Side-chain substitutions in a nanobody against thiamine phosphate synthase

A site made of loops poses an awkward chemical problem. On this thiamine phosphate synthase from Caulobacteraceae, prolines, alanines and a phenylalanine lie among exposed backbone groups and charges of both signs, so a binder has to cover nonpolar surface without leaving buried polar groups unpartnered. All structures and binding effects described here come from computational prediction, and none has been measured.

Target sequence: MASKSEAEALARAAATLGRRAAREKRDARSADTRLPDLWFVTDPVRTPDPLAVAETLPRGSGVIYRAFGAADAETVGRTLAALARRRGLMLLVGADPVLARRIGAHGVHLPQRLMHLAPRLRARWPQWRLSCAAHDARAVVAAGRLRVDAVLLSPVFPSRSPSATRPLGPLRFASLVALARVPVYALGGVDAITARRLGLTGAVGLAAVDGLTPRASTTRIPAQTEACLSDLL

Starting nanobody (VHH) sequence: EVQLVESGGGVVQPGGSLRLSCAASGFTIGRYINYWYRQAAGIERELIASINNVGYPAYVDSVKGRFTISRDNSENTMYLQMNSLRAEDTGLYYCATLLPDAYDYKYVWGQGTLVTVSS

In silico complex, binder last:
């Protein structure tokens, strides 16, 4: 969870990375200067109200909406799309090109396991933006061969991600960015504090879940999250 | 181990009611998104209802107003109350939960419970 000032600091850190990447760009095909510096990635557990978070994002930010088959996916998605138009946000839909089309999203984000679909999506919807998740060197190289518009490389830092394993750390993250032939965003444990460690890694921007999610000051639901470790007994 | 077990299926006349249960073990059901799906013969498994970790339910149009998804965290059990049942509701009903896996989420499925609506 983040305060308003922490979320603003994260947005400034992302913008700094984006400006640095633009100055150091060596491959005209590697970065679209119109891609956001900052991505909010929705999470079905950690961001139960993705609309509230999206309302706080700076103009030009991106949202990756991951509905995971919720029964209200299209209703929430249409509302996010309307908000994105009003606030100048780019909207991608995770793993569901049919939903992306129905809500008028700007494109699709593919989890690593579905990266192989990128050429079909490009052929069918050539104007869509395509991003993908990557978690290791093999996936980063594959994303370049598939010519996606961007890679979200994770996990960089320890996080509350439901399946976060060993984080890469800034040094290994940077070495994987060096292999990339497409823009790379940092994801996983990214917040106002950890983002300071990414300045020389070659990342073009940042993606976050918890680092952009406002603290819930009026509800008692956060007390139930303290039992997460006992869920696995 | 992580497990979901459905119960409560059976034979019922059109217009009747049934209540399905989905008991979870190895994790706390209320911390995640839970789903009910159904599968009629020869058709792909279809989503019918979901309930998120804060308790907000959602339904597809074909069951809205007739089915109610709920959860009892003290019993670690999710329910589906099915009213005004129709012949087209016949099928194998599955519960599912979206749990952490490696780098993302993975569905965990129950075995299914059969609902037959016939006169």
């Amino acid at each position: 969870m983040a305060s308003k000032s922490e979320a603003e600091a994260l947005a400034r850190a992302a913008a700094t990375l984006g400006r640095r990447a633009a100055r150091e760009k060596r491959d005209a095909r590697s970065a679209d200067t119109r891609l956001p510096d900052l991505w909010f990635v929705t999470d079905p557990v950690r961001t139960p109200d993705p609309l509230a978070v999206a309302e706080t994002l700076p103009r030009g930010s991106g949202v990756i909406y991951r509905a995971f088959g919720a029964a209200d996916a299209e209703t929430v998605g249409r509302t996010l799309a309307a908000l994105a138009r009003r606030r100048g946000l780019m909207l991608l839909v995770g793993a569901d090109p049919v939903l992306a089309r129905r809500i008028g999203a700007h494109g699709v984000h593919l989890p690593q396991r579905l990266m192989h679909l990128a050429p079909r999506l490009r052929a069918r919807w050539p104007q869509w933006r395509l991003s993908c998740a990557a978690h290791d060197a093999r996936a980063v190289v594959a994303a370049g061969r598939l010519r996606v518009d961007a890679v979200l490389l994770s996990p960089v830092f320890p996080s509350r991600s439901p399946s976060a394993t060993r984080p890469l750390g800034p040094l290994r993250f940077a070495s994987l960015v060096a292999l990339a032939r497409v823009p790379v965003y940092a994801l996983g444990g990214v917040d106002a504090i950890t983002a300071r460690r990414l300045g020389l890694t070659g990342a073009v921007g940042l993606a976050a879940v918890d680092g952009l999610t406002p603290r819930a000051s009026t509800t008692r639901i956060p007390a139930q999250t303290e039992a997460c470790l006992s869920d696995l007994l | 181990e992580v497990q979901l077990v459905e119960s409560g299926g059976g034979v019922v006349q059109p217009g009747g009611s049934l209540r399905l249960s989905c008991a979870a073990s190895g994790f706390t059901i209320g911390r995640y998104i839970n789903y009910w799906y159904r599968q009629a013969a020869g058709i792909e498994r279809e989503l019918i209802a979901s309930i998120n970790n804060v308790g907000y339910p959602a339904y597809v149009d074909s069951v809205k107003g007739r089915f109610t998804i709920s959860r009892d965290n003290s019993e670690n059990t999710m329910y589906l109350q099915m009213n005004s049942l129709r012949a087209e509701d016949t099928g194998l009903y599955y519960c599912a939960t979206l749990l952490p896996d490696a780098y993302d989420y993975k569905y965990v499925w129950g075995q299914g419970t059969l609902v037959t609506v016939s006169s």

Residues are numbered sequentially along each chain, with no antibody numbering scheme. In the starting model, the nanobody's CDR1 and CDR2 lie mainly against the target loops around P44 and F68 to D72, while CDR3 also reaches target H135, P155, P162 and S163. Each variant makes one substitution in the incumbent, the best design so far, and is compared with it.

1. Y35V, in CDR1, leaves predicted binding about the same. The tyrosine donates a hydrogen bond to the backbone of target F68, whereas valine is short, has no hydroxyl and makes no lasting contact. The nanobody also shifts on the target, which may offset the loss, although the contacts do not show how. A hydrogen bond seen in a model is not necessarily one the design depends on. The incumbent keeps Y35.

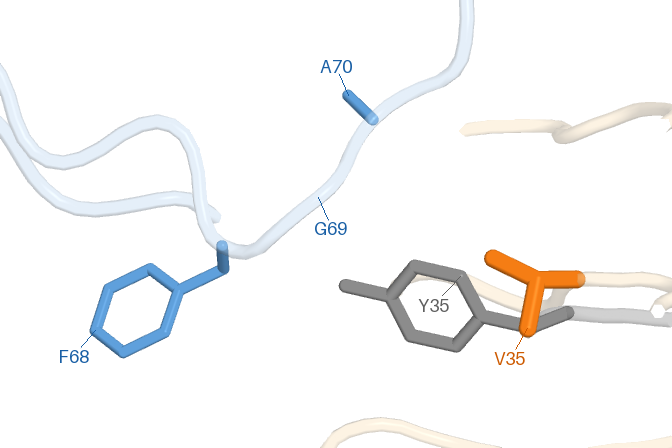
Y35V beside target F68, G69 and A70, with the old side chain in gray, the new one in orange and target residues in blue. Throughout, dashed lines are the polar contacts of just the one model drawn; the text counts only contacts that most of the models share.

2. Y103N, in CDR3, is predicted to bind more weakly. The tyrosine ring rests against target H135 and P155, both natural partners for an aromatic face. With asparagine, the nanobody cannot be placed reliably, so there are no new contacts to interpret. A reasonable inference is that the small amide cannot span the space the ring fills. Y103 stays.

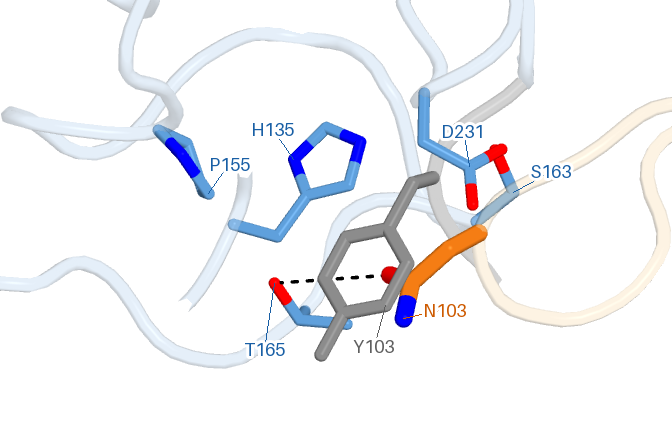
Y103N with target H135, P155, S163, T165 and D231.

3. T28Y, in CDR1, is neither favored nor disfavored by the calculation. Neither threonine nor the much larger tyrosine holds a persistent contact with the target. Elsewhere, the nanobody's framework residue L47 picks up packing against target A70, with no evident benefit. Extra aromatic surface presumably does little where it finds no partner, and the starting design remains the incumbent.

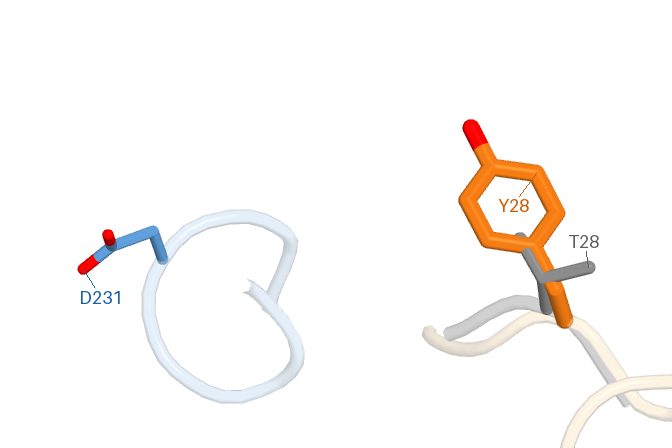
T28Y shown with target D231.

4. D101T, in CDR3, comes out about level by the score. The aspartate has no stable partner on the target, and threonine only grazes target S163 as the nanobody settles into a shifted position. Removing the negative charge apparently neither relieves an important repulsion nor breaks an important attraction. The substitution is not carried forward.

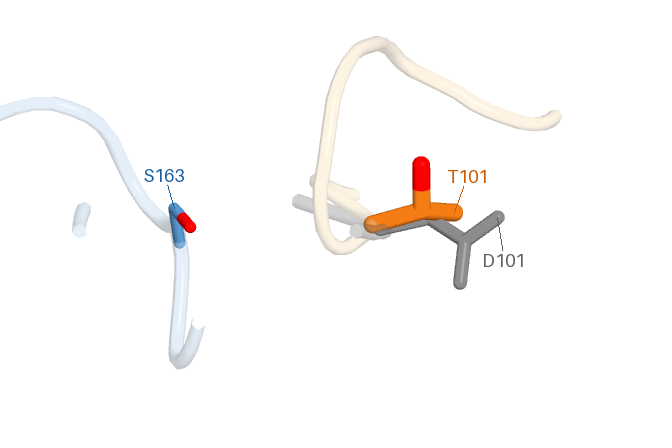
D101T shown with target S163.

5. I33M, in CDR1, is predicted to improve binding. Isoleucine lies against target P44, while methionine lies against target A70, on the neighboring loop. Both side chains are nonpolar, but methionine is longer, unbranched and more flexible, so the gain plausibly reflects a better fit. Leaving target P44 may cost little because the nanobody's L98 and Y105 also cover it. This variant becomes the incumbent.

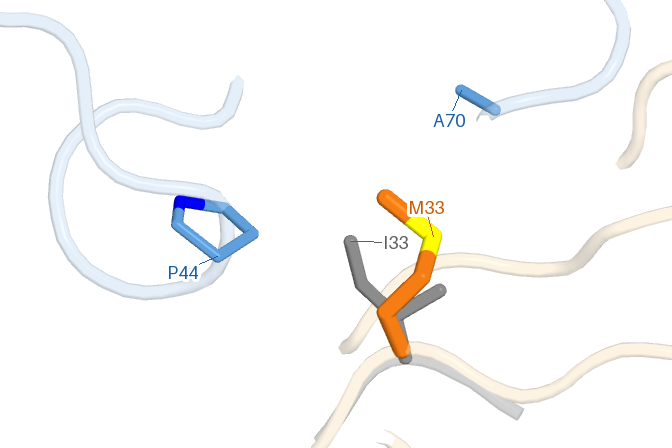
I33M with target P44 and A70.

6. Y56F, in CDR2, is strongly disfavored by the calculation. The tyrosine makes only glancing contact with target D72, yet removing its hydroxyl leaves the complex without a dependable predicted arrangement. A wholly nonpolar ring may be a poor neighbor for a carboxylate, which prefers water or a polar partner. Still, so light a contact does not by itself explain so large an effect. The phenylalanine is dropped.

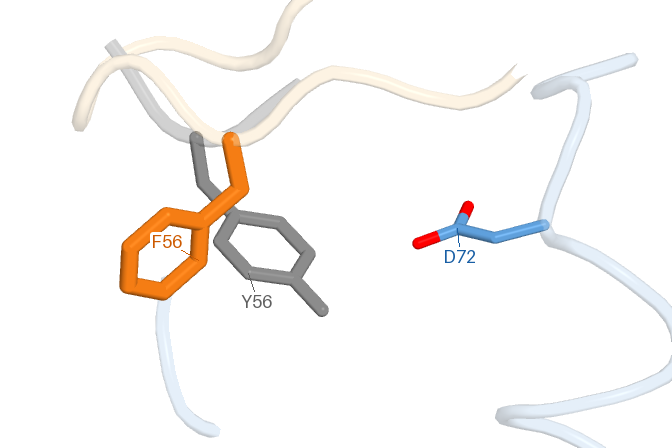
Y56F shown with target D72.

7. A58R, in CDR2, gives a much poorer predicted binder. The alanine methyl fits against target A71 and D72, and with arginine no trustworthy binding geometry emerges. A positive charge near target D72 looks attractive on paper, but a salt bridge needs room and a suitable approach. The likely trouble is that a long side chain does not fit where the two proteins already sit close together. A58 is retained.

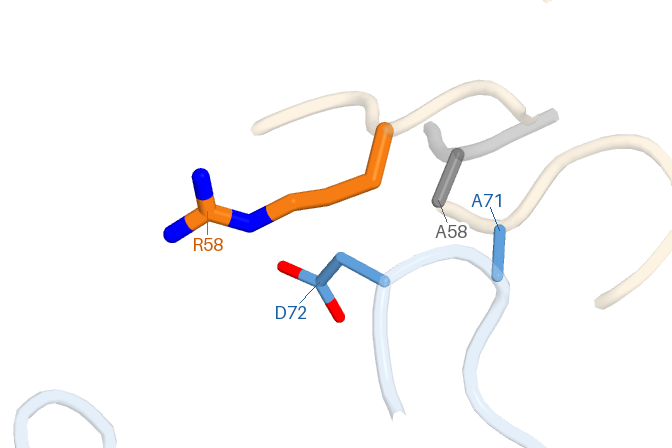
A58R with target A71 and D72.

8. Y105R, in CDR3, is inferior by the score. The tyrosine hydrogen-bonds to target D43 and nestles against D43, P44 and F68. Arginine forms a salt bridge with D43 and still meets F68, but gives up P44. The changes spread: nanobody L98 also loses target P44, although M33 gains it, and nanobody Y107 loses its hydrogen bond to the target's F68 backbone. Nanobody D104 trades its salt bridge with target R66 for packing and a salt bridge with target R113. The new charge pairs seem not to repay the loss of a ring that helps organize its surroundings, and Y105 stays.

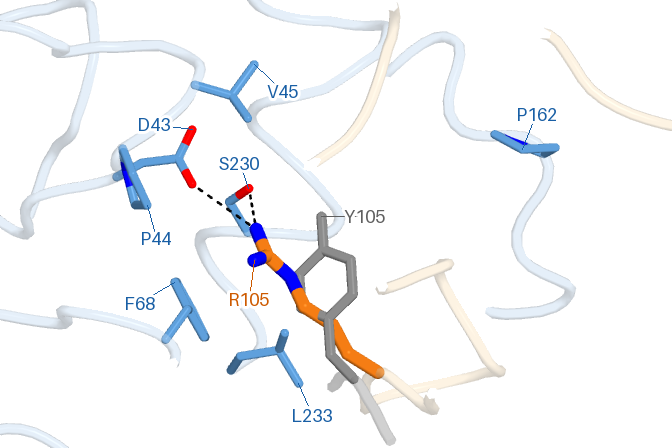
Y105R with target residues including D43, P44, V45, F68 and P162.

9. N52D, in CDR2, is predicted to impair binding severely. Asparagine just brushes target P48, and the aspartate variant cannot be positioned with confidence. The two side chains are nearly the same size, which points to chemistry: aspartate loses a hydrogen-bond donor and adds a charge that proline cannot compensate. It might also disturb the shape of CDR2, but the contacts do not settle the cause. The incumbent keeps N52.

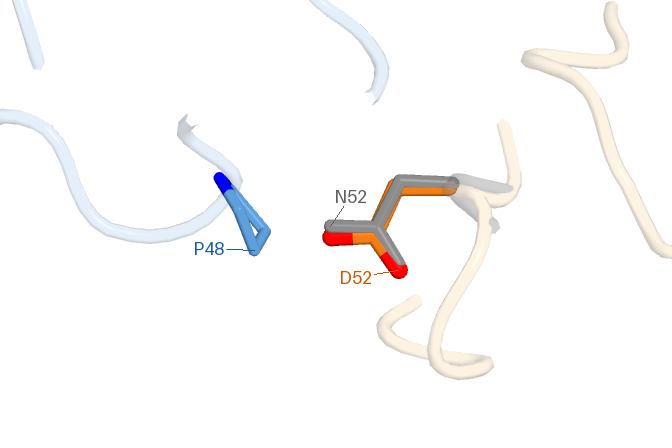
N52D with target P48, the variant laid onto the earlier design's pose.

10. P100S, in CDR3, is predicted to bind far more weakly. The nanobody's proline sits against target P162, a compact nonpolar pairing, whereas the serine variant yields no convincing model of the complex. Proline also restricts its own backbone, so serine may both remove packing and loosen the loop that presents Y103 and Y105. This variant cannot separate those effects, and P100 stays.

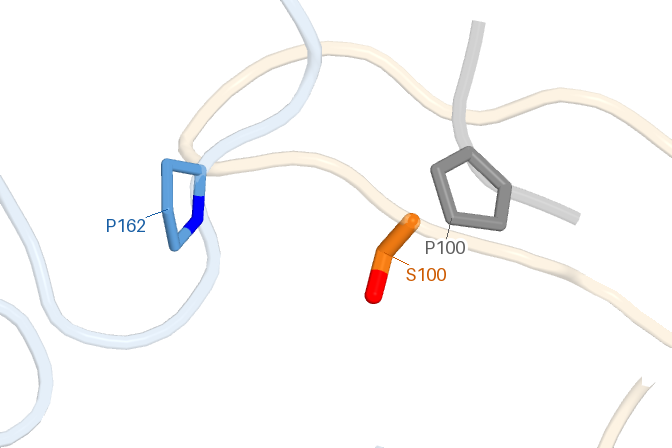
P100S shown with target P162.

11. Y56K, in CDR2, is predicted to bind much more tightly. The tyrosine's marginal contact with target D72 becomes a salt bridge, and the nanobody shifts on the target. Taken with Y56F, this suggests that the tip of the side chain matters: facing the carboxylate, a bare ring fares poorly, a hydroxyl better and a flexible cation best. The repositioning may contribute as well. K56 joins M33 in the new incumbent.

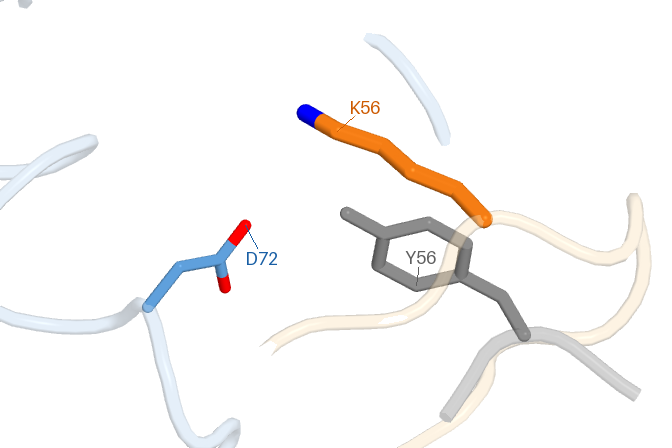
Y56K shown with target D72.

12. Y103T, in CDR3, is disfavored by the calculation. In the present incumbent, the tyrosine lies against target H135 and T165. Threonine only skims H135 and S163 and no longer reaches T165. As with asparagine earlier, a short polar side chain appears to leave this part of the interface underfilled. The incumbent is unchanged.

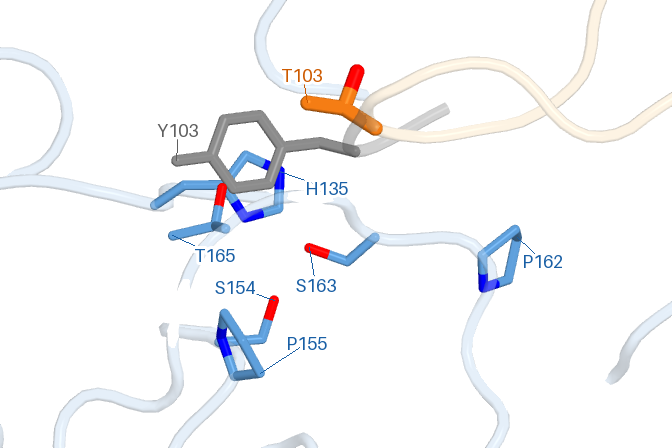
Y103T with target H135, S154, P155, P162, S163 and T165.

13. Y103E is about as good a predicted binder as the incumbent. At this CDR3 position, glutamate keeps the packing against target H135 but loses T165. It reaches farther than threonine or asparagine, and its carboxylate could be comfortable near a histidine, although no salt bridge is modelled. An aromatic ring therefore seems not to be essential here. With no gain from the exchange, Y103 is kept.

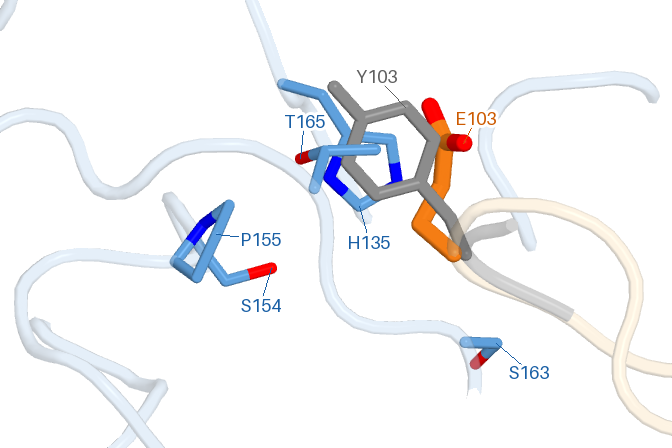
Y103E with target H135, S154, P155, S163 and T165.

14. Y103S is predicted to impair binding. Like glutamate, serine stays against target H135 and loses T165, so the contact partners alone do not explain why their outcomes differ. Across everything tried at this position, length is the simplest reading: tyrosine and glutamate do comparably, while the shorter asparagine, threonine and serine each fall behind tyrosine. Serine is not adopted.

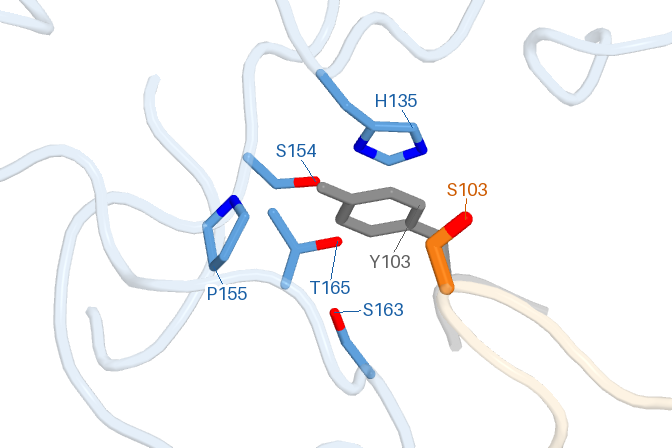
Y103S with target H135, S154, P155, S163 and T165.

15. Y107K, in CDR3, is far superior by the score. The tyrosine hydrogen-bonds to the backbone of target F68, while lysine makes only faint contact with that residue, so the direct contacts do not account for the gain. Lysine might be better solvated here, or it might favor a useful conformation of a CDR3 that carries the acidic D101 and D104, but both ideas are conjecture. K107 is carried forward with M33 and K56.

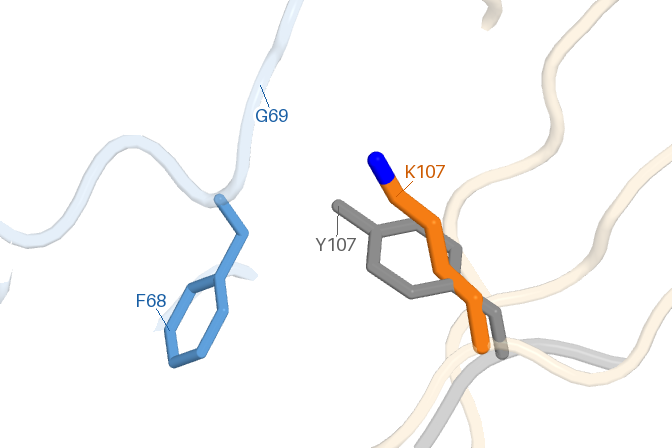
Y107K with target F68 and G69.

16. S50K, in CDR2, makes a far poorer predicted binder. Serine tucks against target A70 and hydrogen-bonds to the backbone of target A71. With lysine, the calculation finds no reliable way to seat the nanobody. As with A58R, a long cation probably crowds a place where a small residue lets the target loop come close, and the nearby target D72 does not rescue it. S50 stays.

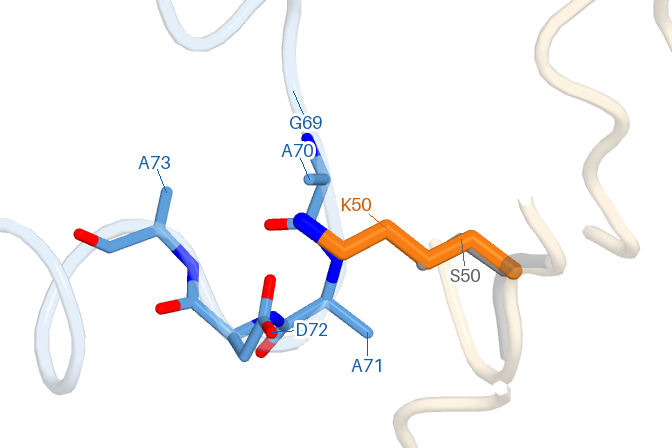
S50K with target G69, A70, A71, D72 and A73, the variant laid onto the earlier design's pose.

The best design overall carries I33M, Y56K and Y107K. It is predicted to bind much more tightly than the starting nanobody, and its interface is modelled with confidence.

Final sequence: EVQLVESGGGVVQPGGSLRLSCAASGFTIGRYMNYWYRQAAGIERELIASINNVGKPAYVDSVKGRFTISRDNSENTMYLQMNSLRAEDTGLYYCATLLPDAYDYKKVWGQGTLVTVSS

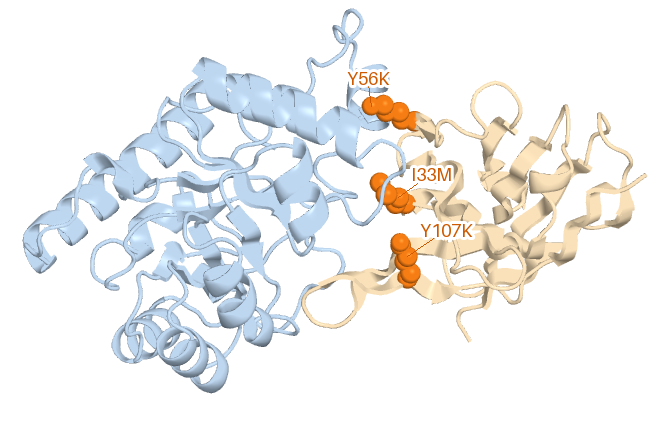
The whole final complex, with the target in pale blue, the nanobody in pale orange and the side chains that differ from the start as orange spheres.

Along the target loop from F68 to D72, the predictions favor a close fit combined with a well-placed charge. Nanobody M33 and L47 supply nonpolar contact with target A70 and A71, the small S50 and A58 allow a close approach, and K56 pairs with target D72. The position of that charge matters, since long cations at 50 or 58 are strongly disfavored, as is phenylalanine at 56.

Around target D43, P44 and F68, the calculation prefers tyrosine to arginine at nanobody position 105, where the ring packs alongside L98 and also offers a hydrogen bond. Nanobody N53 bonds to the backbone of target V45, V54 covers target P48, and D104 pairs with target R113 in the final model, although none of these three is tested by substitution. At nanobody position 52, the neutral amide is much preferred to aspartate.

Toward target H135 and P162, the predictions favor proline at nanobody position 100 and a side chain with reach at 103, either tyrosine or glutamate, with short polar residues best avoided. They also favor lysine over tyrosine at 107, for reasons the contacts leave open, and are largely indifferent to the substitutions tried at 28, 35 and 101.